# Side-chain changes in a minibinder against a Bacillus cytosolic protein

The starting design was a 66-residue, four-helix minibinder, modelled against a cytosolic protein from Bacillus, or possibly one domain of it.

Target sequence: MTLGQKFKRFMSNHTETSDEHLLPELKSHYYNSTNAQVFQALEAMLFGHASYQVTSVSAERGEISANITMPKKAFLVATVISIRPFETAVDFNVTTETALPTDFGYSEKTVFSLYDELDKQLPRIDRS

Starting design: SDKEAKAYVRAIFRANGMTAEFISERNVDLLMELARDPEFREKLREAFSKNEKAKELFERFLKALD

Predicted complex (target, then binder):
């Protein structure tokens, strides 16, 4: 990474994943699972987590939103997108609540933790 | 000193309500690296100046880094 790219990454309170993400570790994860199976696993993960307060659930839109209350307040939106019946992606969008120009990587760590946990629950497809 | 500079970075974390468990050595080192570059130092100074408490701690951080 160039110093300018490091600066842009550092000076952020927001992390989102996508297939086209520049950083390989922030590209979307895919699972050999149906939309319903992935959504159910995601729902169970977020409702079962003491640090998360689910604020909205929309199975129709494939979206769940939650407030993250600790260790630092943040807002999470998780999206489930099926390409095929057994090829379903999850994307995360995390915004840290902070008065500083940076969250010191909190939103990124949160995304990595969410994917690590989800990967243990669902059969991840290796798309690299 | 670098040790003193890192202590000020951690003070900025605490002022923002971030615990020691949350503090990443990678992000502390990244801030140190960016702050040593004159161009990015000025960009960081401008960004941190928008919060009066962060501004003061950041200036102390820069003084300790030099």
């Amino acid at each position: 990474m160039t110093l300018g790219q490091k600066f842009k990454r550092f000076m952020s309170n927001h992390t989102e994943t996508s297939d086209e993400h520049l950083l390989p570790e922030l590209k979307s994860h895919y699972y050999n699972s149906t939309n319903a199976q992935v959504f159910q696993a995601l729902e169970a993960m977020l409702f079962g987590h003491a640090s998360y307060q689910v604020t909205s659930v929309s199975a129709e839109r494939g979206e769940i939103s939650a407030n993250i209350t600790m260790p630092k307040k943040a807002f999470l939106v998780a999206t489930v997108i099926s390409i095929r019946p057994f090829e379903t992606a999850v994307d995360f969008n995390v915004t840290t609540e902070t008065a500083l120009p940076t969250d010191f990587g909190y939103s990124e760590k949160t995304v990595f933790s969410l994917y690590d946990e989800l990967d243990k629950q669902l059969p991840r497809i290796d798309r690299s | 000193s670098d040790k003193e500079a890192k202590a000020y970075v951690r003070a900025i974390f605490r002022a923002n309500g971030m615990t020691a468990e949350f503090i990443s050595e990678r992000n502390v080192d990244l801030l140190m690296e960016l702050a040593r570059d004159p161009e990015f130092r000025e960009k960081l100074r401008e960004a941190f100046s928008k919060n009066e408490k962060a501004k003061e701690l950041f200036e102390r951080f820069l003084k300790a880094l030099d």

The binder's second and third helices lay along a target helix, where binder Leu30, Leu31, Leu34, Phe40 and Leu44 covered target Leu3, Phe7 and Phe10, and binder Glu33 formed a salt bridge with target Lys6. Nearby, binder Ile12, Phe13, Asn27 and Phe48 gathered around Phe104 on a target loop. All structures and outcomes described here are predictions from a structural model, plausible but never verified by measurement.

Each round changed the best design so far, called the parent.

## Round 1: N16L

Grafting N16L onto the parent loosened its predicted grip on the target. In the binder's first helix, Asn16 had hydrogen-bonded to target Thr98 and, through its backbone, to target Lys72. Leucine touched target Leu100 and Phe104 but made neither bond, and the nonpolar contact apparently did not make up for them. The change was dropped.

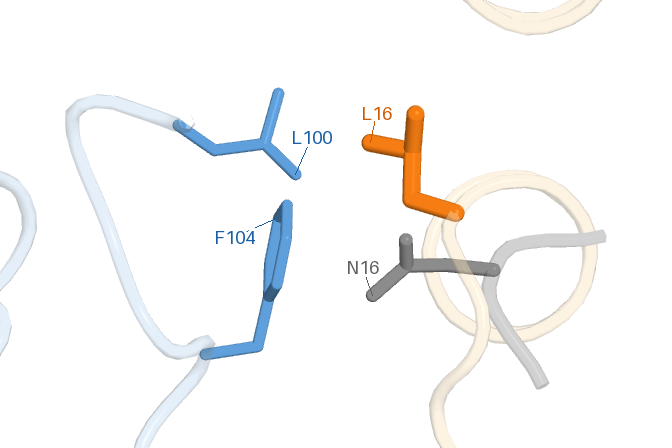
N16L near target Leu100 and Phe104, with the old binder laid onto the new pose, the old side chain gray, the new one orange and target residues blue. In every panel, a dashed line is a polar contact in that particular model; some don't hold up in repeat predictions, and the text doesn't count them.

## Round 2: E33Q and F40W

The E33Q and F40W variant was set against the parent, and its computed binding was far inferior. Binder Glu33 had paired with target Lys6, and binder Phe40 had rested on target Leu3, Gly4 and Phe7. The variant could not be placed reliably on the target, so no contacts showed whether the lost charge or the larger ring was responsible. Neither change was kept.

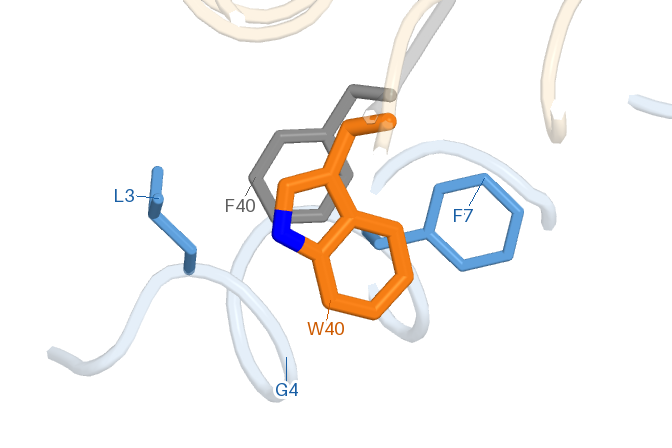
F40W with target Leu3, Gly4 and Phe7.

## Round 3: N27S and F40Q

Carrying N27S and F40Q, the design was predicted to bind much like the parent, which was retained. In the second helix, Ser27 still touched target Phe104 but lost asparagine's hydrogen bond to that residue's backbone. The backbone of binder Ser24 formed one instead, perhaps compensating. In the third helix, Gln40 only grazed target Leu3 and Phe7, suggesting that a ring was dispensable there.

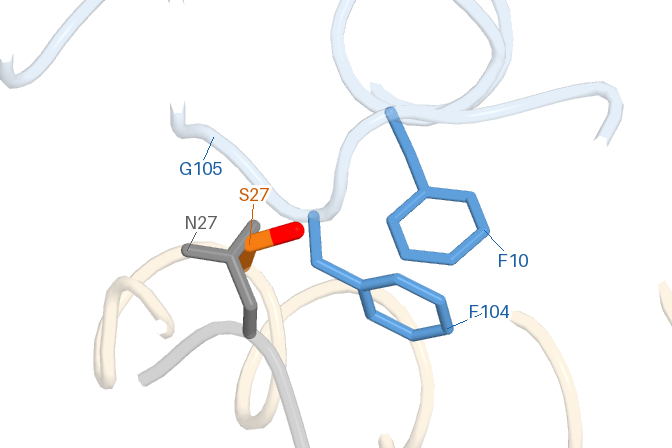
N27S beside target Phe10, Phe104 and Gly105.

## Round 4: L34Q

Introducing L34Q greatly weakened the parent's modelled hold on the target. From the second helix, Leu34 had reached target Leu3, Phe7 and Phe10, whereas glutamine reached only Phe7. The salt bridge to target Lys6 and the hydrogen bond to target Thr98 also disappeared. A polar amide was probably a poor match for this oily patch, and leucine stayed.

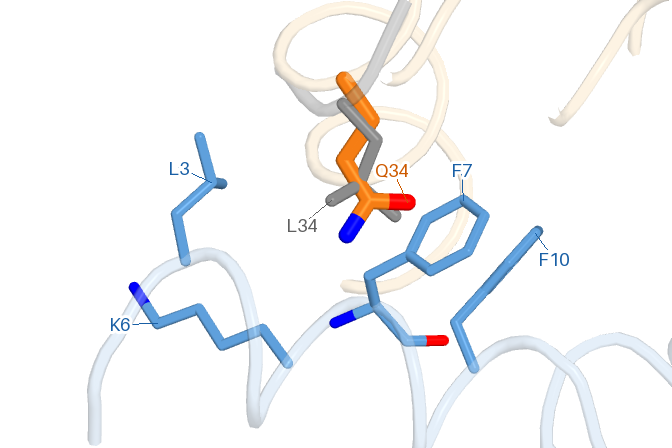
L34Q among target Leu3, Lys6, Phe7 and Phe10.

## Round 5: L31I and E33D

Compared with the parent, the L31I and E33D variant showed inferior predicted binding and was set aside. Both changes lay in the second helix. Ile31 kept leucine's contact with target Phe10, while the shorter Asp33 preserved the salt bridge but no longer lay against target Leu3 and Lys6. Either that lost reach or isoleucine's lower preference for helices could have contributed.

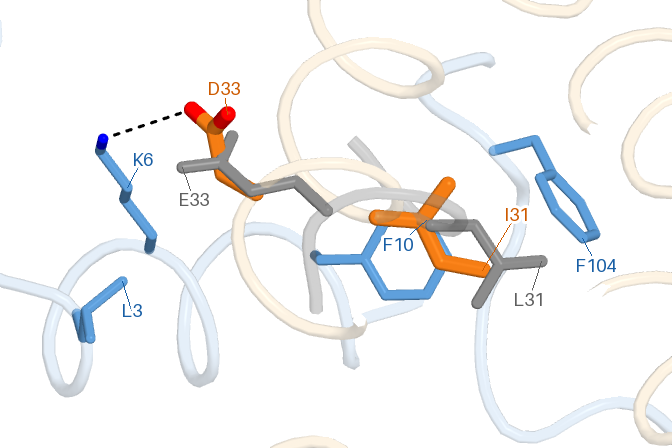
E33D and L31I with target Leu3, Lys6, Phe10 and Phe104.

## Round 6: S24Y and A54M

With S24Y and A54M, the design was expected to be a stronger binder, and it became the parent. In a binder loop, Ser24 had only skimmed target Lys109, whereas tyrosine reached target Phe112. In the fourth helix, methionine settled against target Leu100, which alanine had scarcely reached. Binder Asn16 meanwhile lost its contacts with target Thr98 and Leu100. This round alone could not divide the credit between the changes.

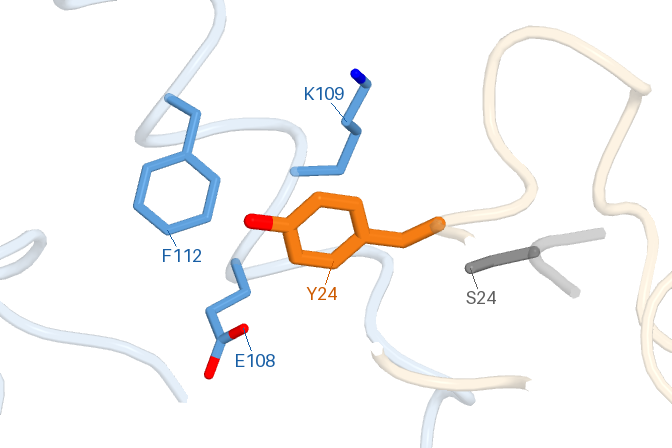
S24Y near target Glu108, Lys109 and Phe112.

## Round 7: Y24H and F40L

Grafting Y24H and F40L onto the parent left its predicted grip about the same. Histidine met target Phe112 as tyrosine had, and leucine still covered target Leu3 and Phe7, though not Gly4. The smaller side chains seemed to do similar work, and neither was adopted.

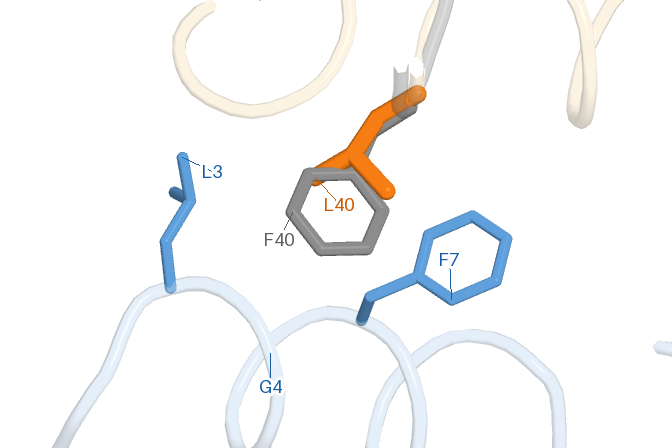
F40L beside target Leu3, Gly4 and Phe7.

## Round 8: N16Y and M18L

The N16Y and M18L variant was set against the parent, and its computed binding proved superior. Binder Tyr16 kept the backbone bond to target Lys72, regained the hydrogen bond to target Thr98, and fitted against both residues as well as target Leu100, Asp103 and Phe104. In the following binder loop, Leu18 touched target Tyr106 just as methionine had. The contacts pointed to tyrosine's combination of a broad ring and a polar tip, although it was not tested alone. Both changes were carried forward.

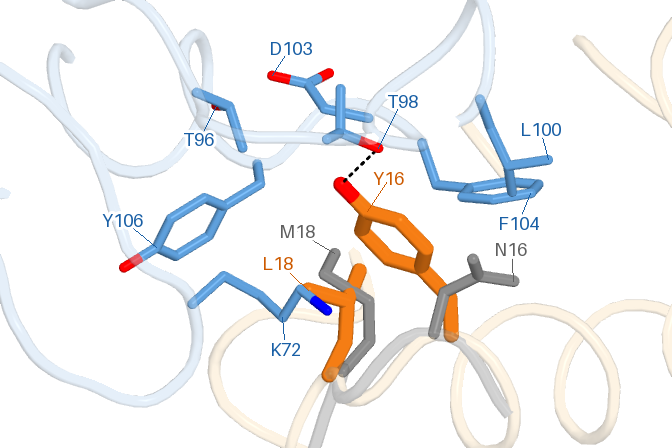
N16Y and M18L with target Lys72, Thr98, Leu100, Asp103, Phe104 and Tyr106.

## Round 9: Y16G, F22E and F40M

Carrying Y16G, F22E and F40M, the design was predicted to be a much weaker binder than the parent. Gly16 retained only the backbone bond to target Lys72, Glu22 in the binder loop lost target Lys109, and Met40 touched only target Phe7. Removing the tyrosine ring and putting flexible glycine in a helix were plausible costs, but the changes could not be separated. All were discarded.

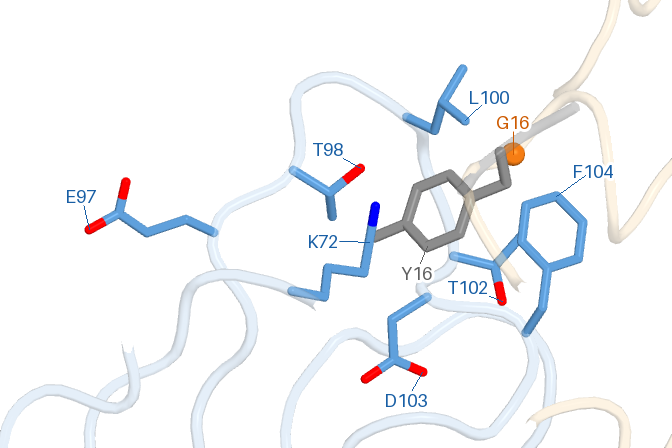
Y16G near target Lys72, Thr98, Leu100, Asp103 and Phe104.

## Round 10: Y16A and N27Q

Adding Y16A and N27Q loosened the parent's modelled grip. Alanine kept the backbone bond to target Lys72 and contact with target Phe104, but gave up Thr98, Leu100 and Asp103. Binder Gln27 met target Phe104 and Gly105 more fully than asparagine had. Because alanine suits helices, the missing tyrosine contacts seemed the likelier cause. The parent stood.

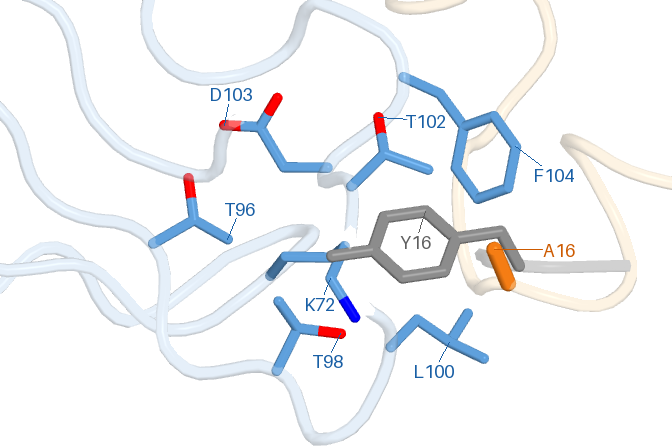
Y16A with target Lys72, Thr98, Leu100, Asp103 and Phe104.

## Round 11: F40Y

The F40Y variant was compared with the parent, and its predicted binding was essentially indistinguishable. Tyrosine stayed on target Leu3 and Phe7 and lost Gly4, while its hydroxyl found no hydrogen-bond partner on the target. The parent kept phenylalanine.

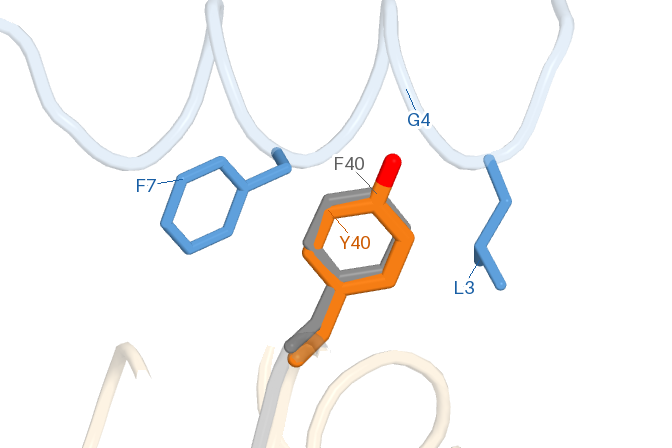
F40Y beside target Leu3, Gly4 and Phe7.

## Round 12: L44F

With L44F, the design was expected to bind about as well as the parent. In the third helix, the larger side chain added target Met11 to leucine's contacts with target Phe7 and Phe10. Elsewhere, binder Phe13 gained target Phe10, but contacts with target Gly4 and between binder Met54 and target Leu100 were lost. The gains and losses may have cancelled, and leucine remained.

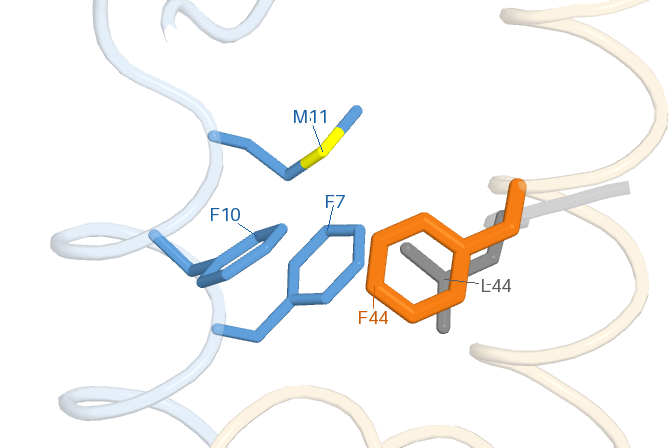
L44F near target Phe7, Phe10 and Met11.

## Round 13: F22R

Grafting F22R onto the parent weakened its predicted hold. Binder Phe22 had lain against target Pro71, Tyr106 and Lys109, and arginine kept only Pro71. A ring probably suited the proline and tyrosine surfaces better, and a positive charge may have been unwelcome beside the lysine. The change was dropped.

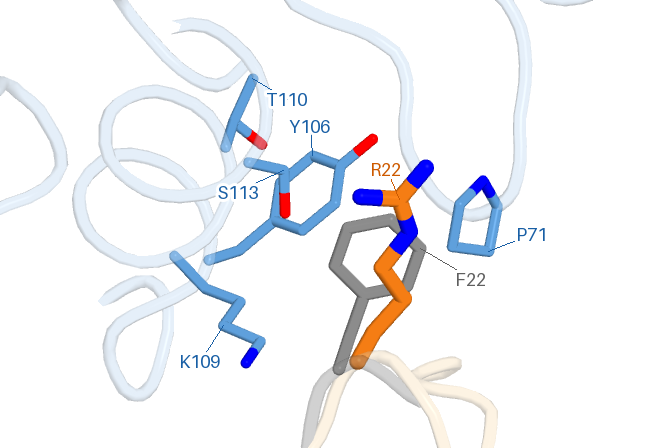
F22R with target Pro71, Tyr106, Lys109, Thr110 and Ser113.

## Round 14: Y24S

Set against the parent, the Y24S variant showed superior computed binding and replaced it. Restoring serine gave up tyrosine's packing against target Lys109 and Phe112, leaving only a faint touch on Lys109, so the contacts did not explain the gain. The result suggested that A54M had been the useful change in round 6, though the surrounding sequence had since changed.

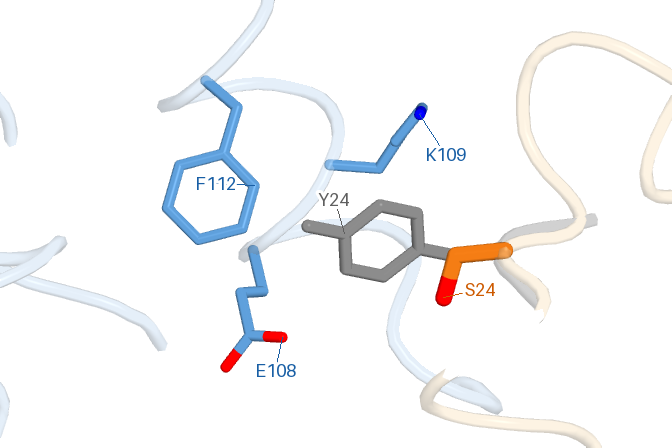
Y24S beside target Glu108, Lys109 and Phe112.

## Round 15: V9A, N27F and F40Y

Carrying V9A, N27F and F40Y, the design was predicted to be a stronger binder than the parent, and all three were kept. Where binder Asn27 had made only glancing contacts, phenylalanine lay against target Arg9, Phe10, Phe104, Gly105 and Glu108, spanning the target's helix and loop. Binder position 9, in the first helix, had no lasting target contact before or after, and F40Y alone had been neutral. Phe27 was therefore the likeliest contributor, though it was not isolated.

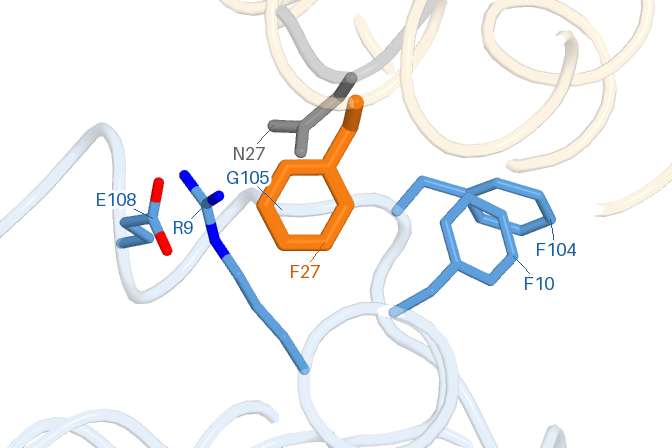
N27F among target Arg9, Phe10, Phe104, Gly105 and Glu108.

## Round 16: Y40K

Introducing Y40K left the parent's modelled grip essentially unchanged. Lysine still touched target Phe7, presumably through its hydrocarbon stem, while both it and binder Glu33 lost target Leu3. The position appeared to tolerate even a charge, but tyrosine stayed.

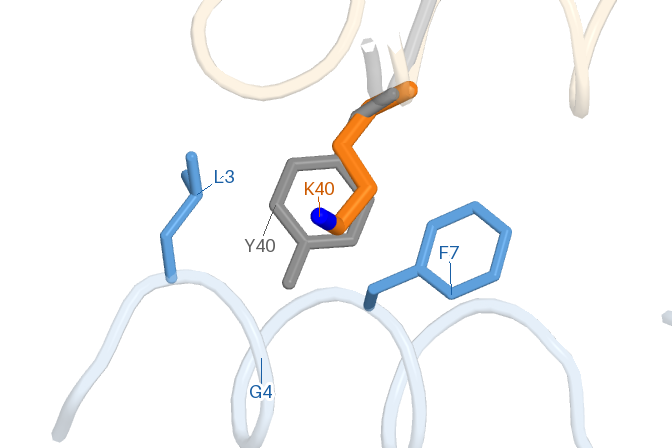
Y40K near target Leu3, Gly4 and Phe7.

## Round 17: F13E and A47N

The F13E and A47N variant was set against the parent, and its predicted binding was inferior. Glu13, in the first helix, still touched target Phe104. Asn47, in the third, met target Met11 and Pro101 more closely than alanine had, and binder Tyr40 gained a hydrogen bond to the backbone of target Gly4. Placing a charge against an aromatic ring, along with lost contact between binder Leu34 and target Leu3, may have outweighed these additions. Neither change was kept.

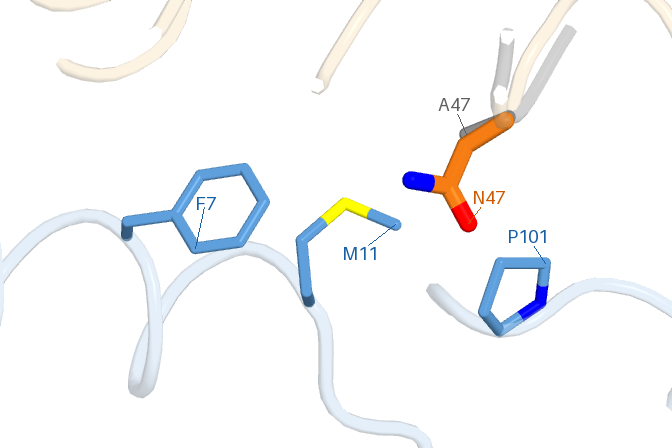
A47N with target Phe7, Met11 and Pro101.

## Round 18: F13M

With F13M, the design was expected to bind much like the parent, which was retained. Methionine preserved the contact with target Phe104, although binder Phe27 lost target Glu108 and binder Met54 lost target Leu100. A flexible nonpolar side chain could apparently stand in for the ring.

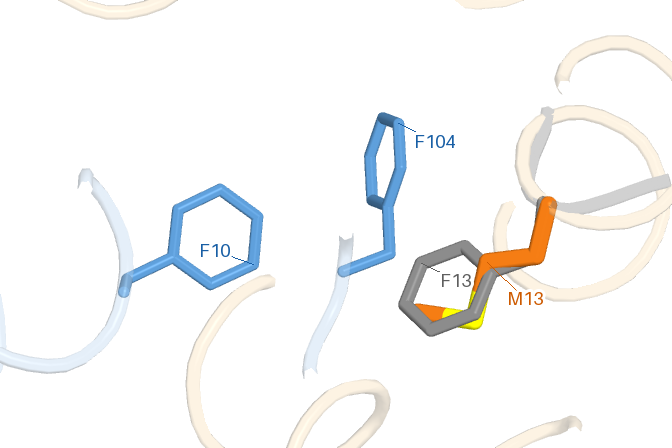
F13M beside target Phe10 and Phe104.

## The final design

The best design came from round 15, and its predicted binding was far better than that of the start. It carried V9A, N16Y, M18L, N27F, F40Y and A54M, and its interface was modelled with confidence.

Final design: SDKEAKAYARAIFRAYGLTAEFISERFVDLLMELARDPEYREKLREAFSKNEKMKELFERFLKALD

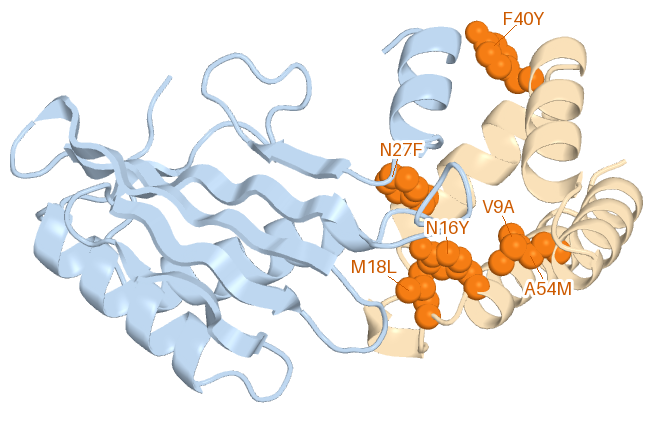
The whole final complex, with the target pale blue, the binder pale orange and the side chains that differ from the start as orange spheres.

## What this target wants from a binder

The predictions favored nonpolar cover over both the target helix bearing Leu3, Phe7 and Phe10 and the target loop bearing Leu100 and Phe104. Against the helix, they favored leucine at binder position 34, with Glu33 alongside to pair with target Lys6. Against the loop, the best designs had tyrosine at binder position 16, offering a ring and a hydrogen bond to target Thr98, and methionine at binder position 54. Phenylalanine at binder position 27 linked the two patches, and another at 22 covered target Pro71 and Tyr106. Support for binder positions 16, 27, 33 and 54 came largely from combined changes and was less direct.

Elsewhere on the binder, positions 13 and 44 each accepted another nonpolar side chain, and position 40 accepted leucine, tyrosine, glutamine or lysine. The predictions disfavored glutamine at 34, arginine at 22 and leucine at 16, as well as combinations that shrank Tyr16, replaced Glu33 or put a charge at 13. At binder position 24 they preferred serine to tyrosine, so added contact did not always mean stronger predicted binding.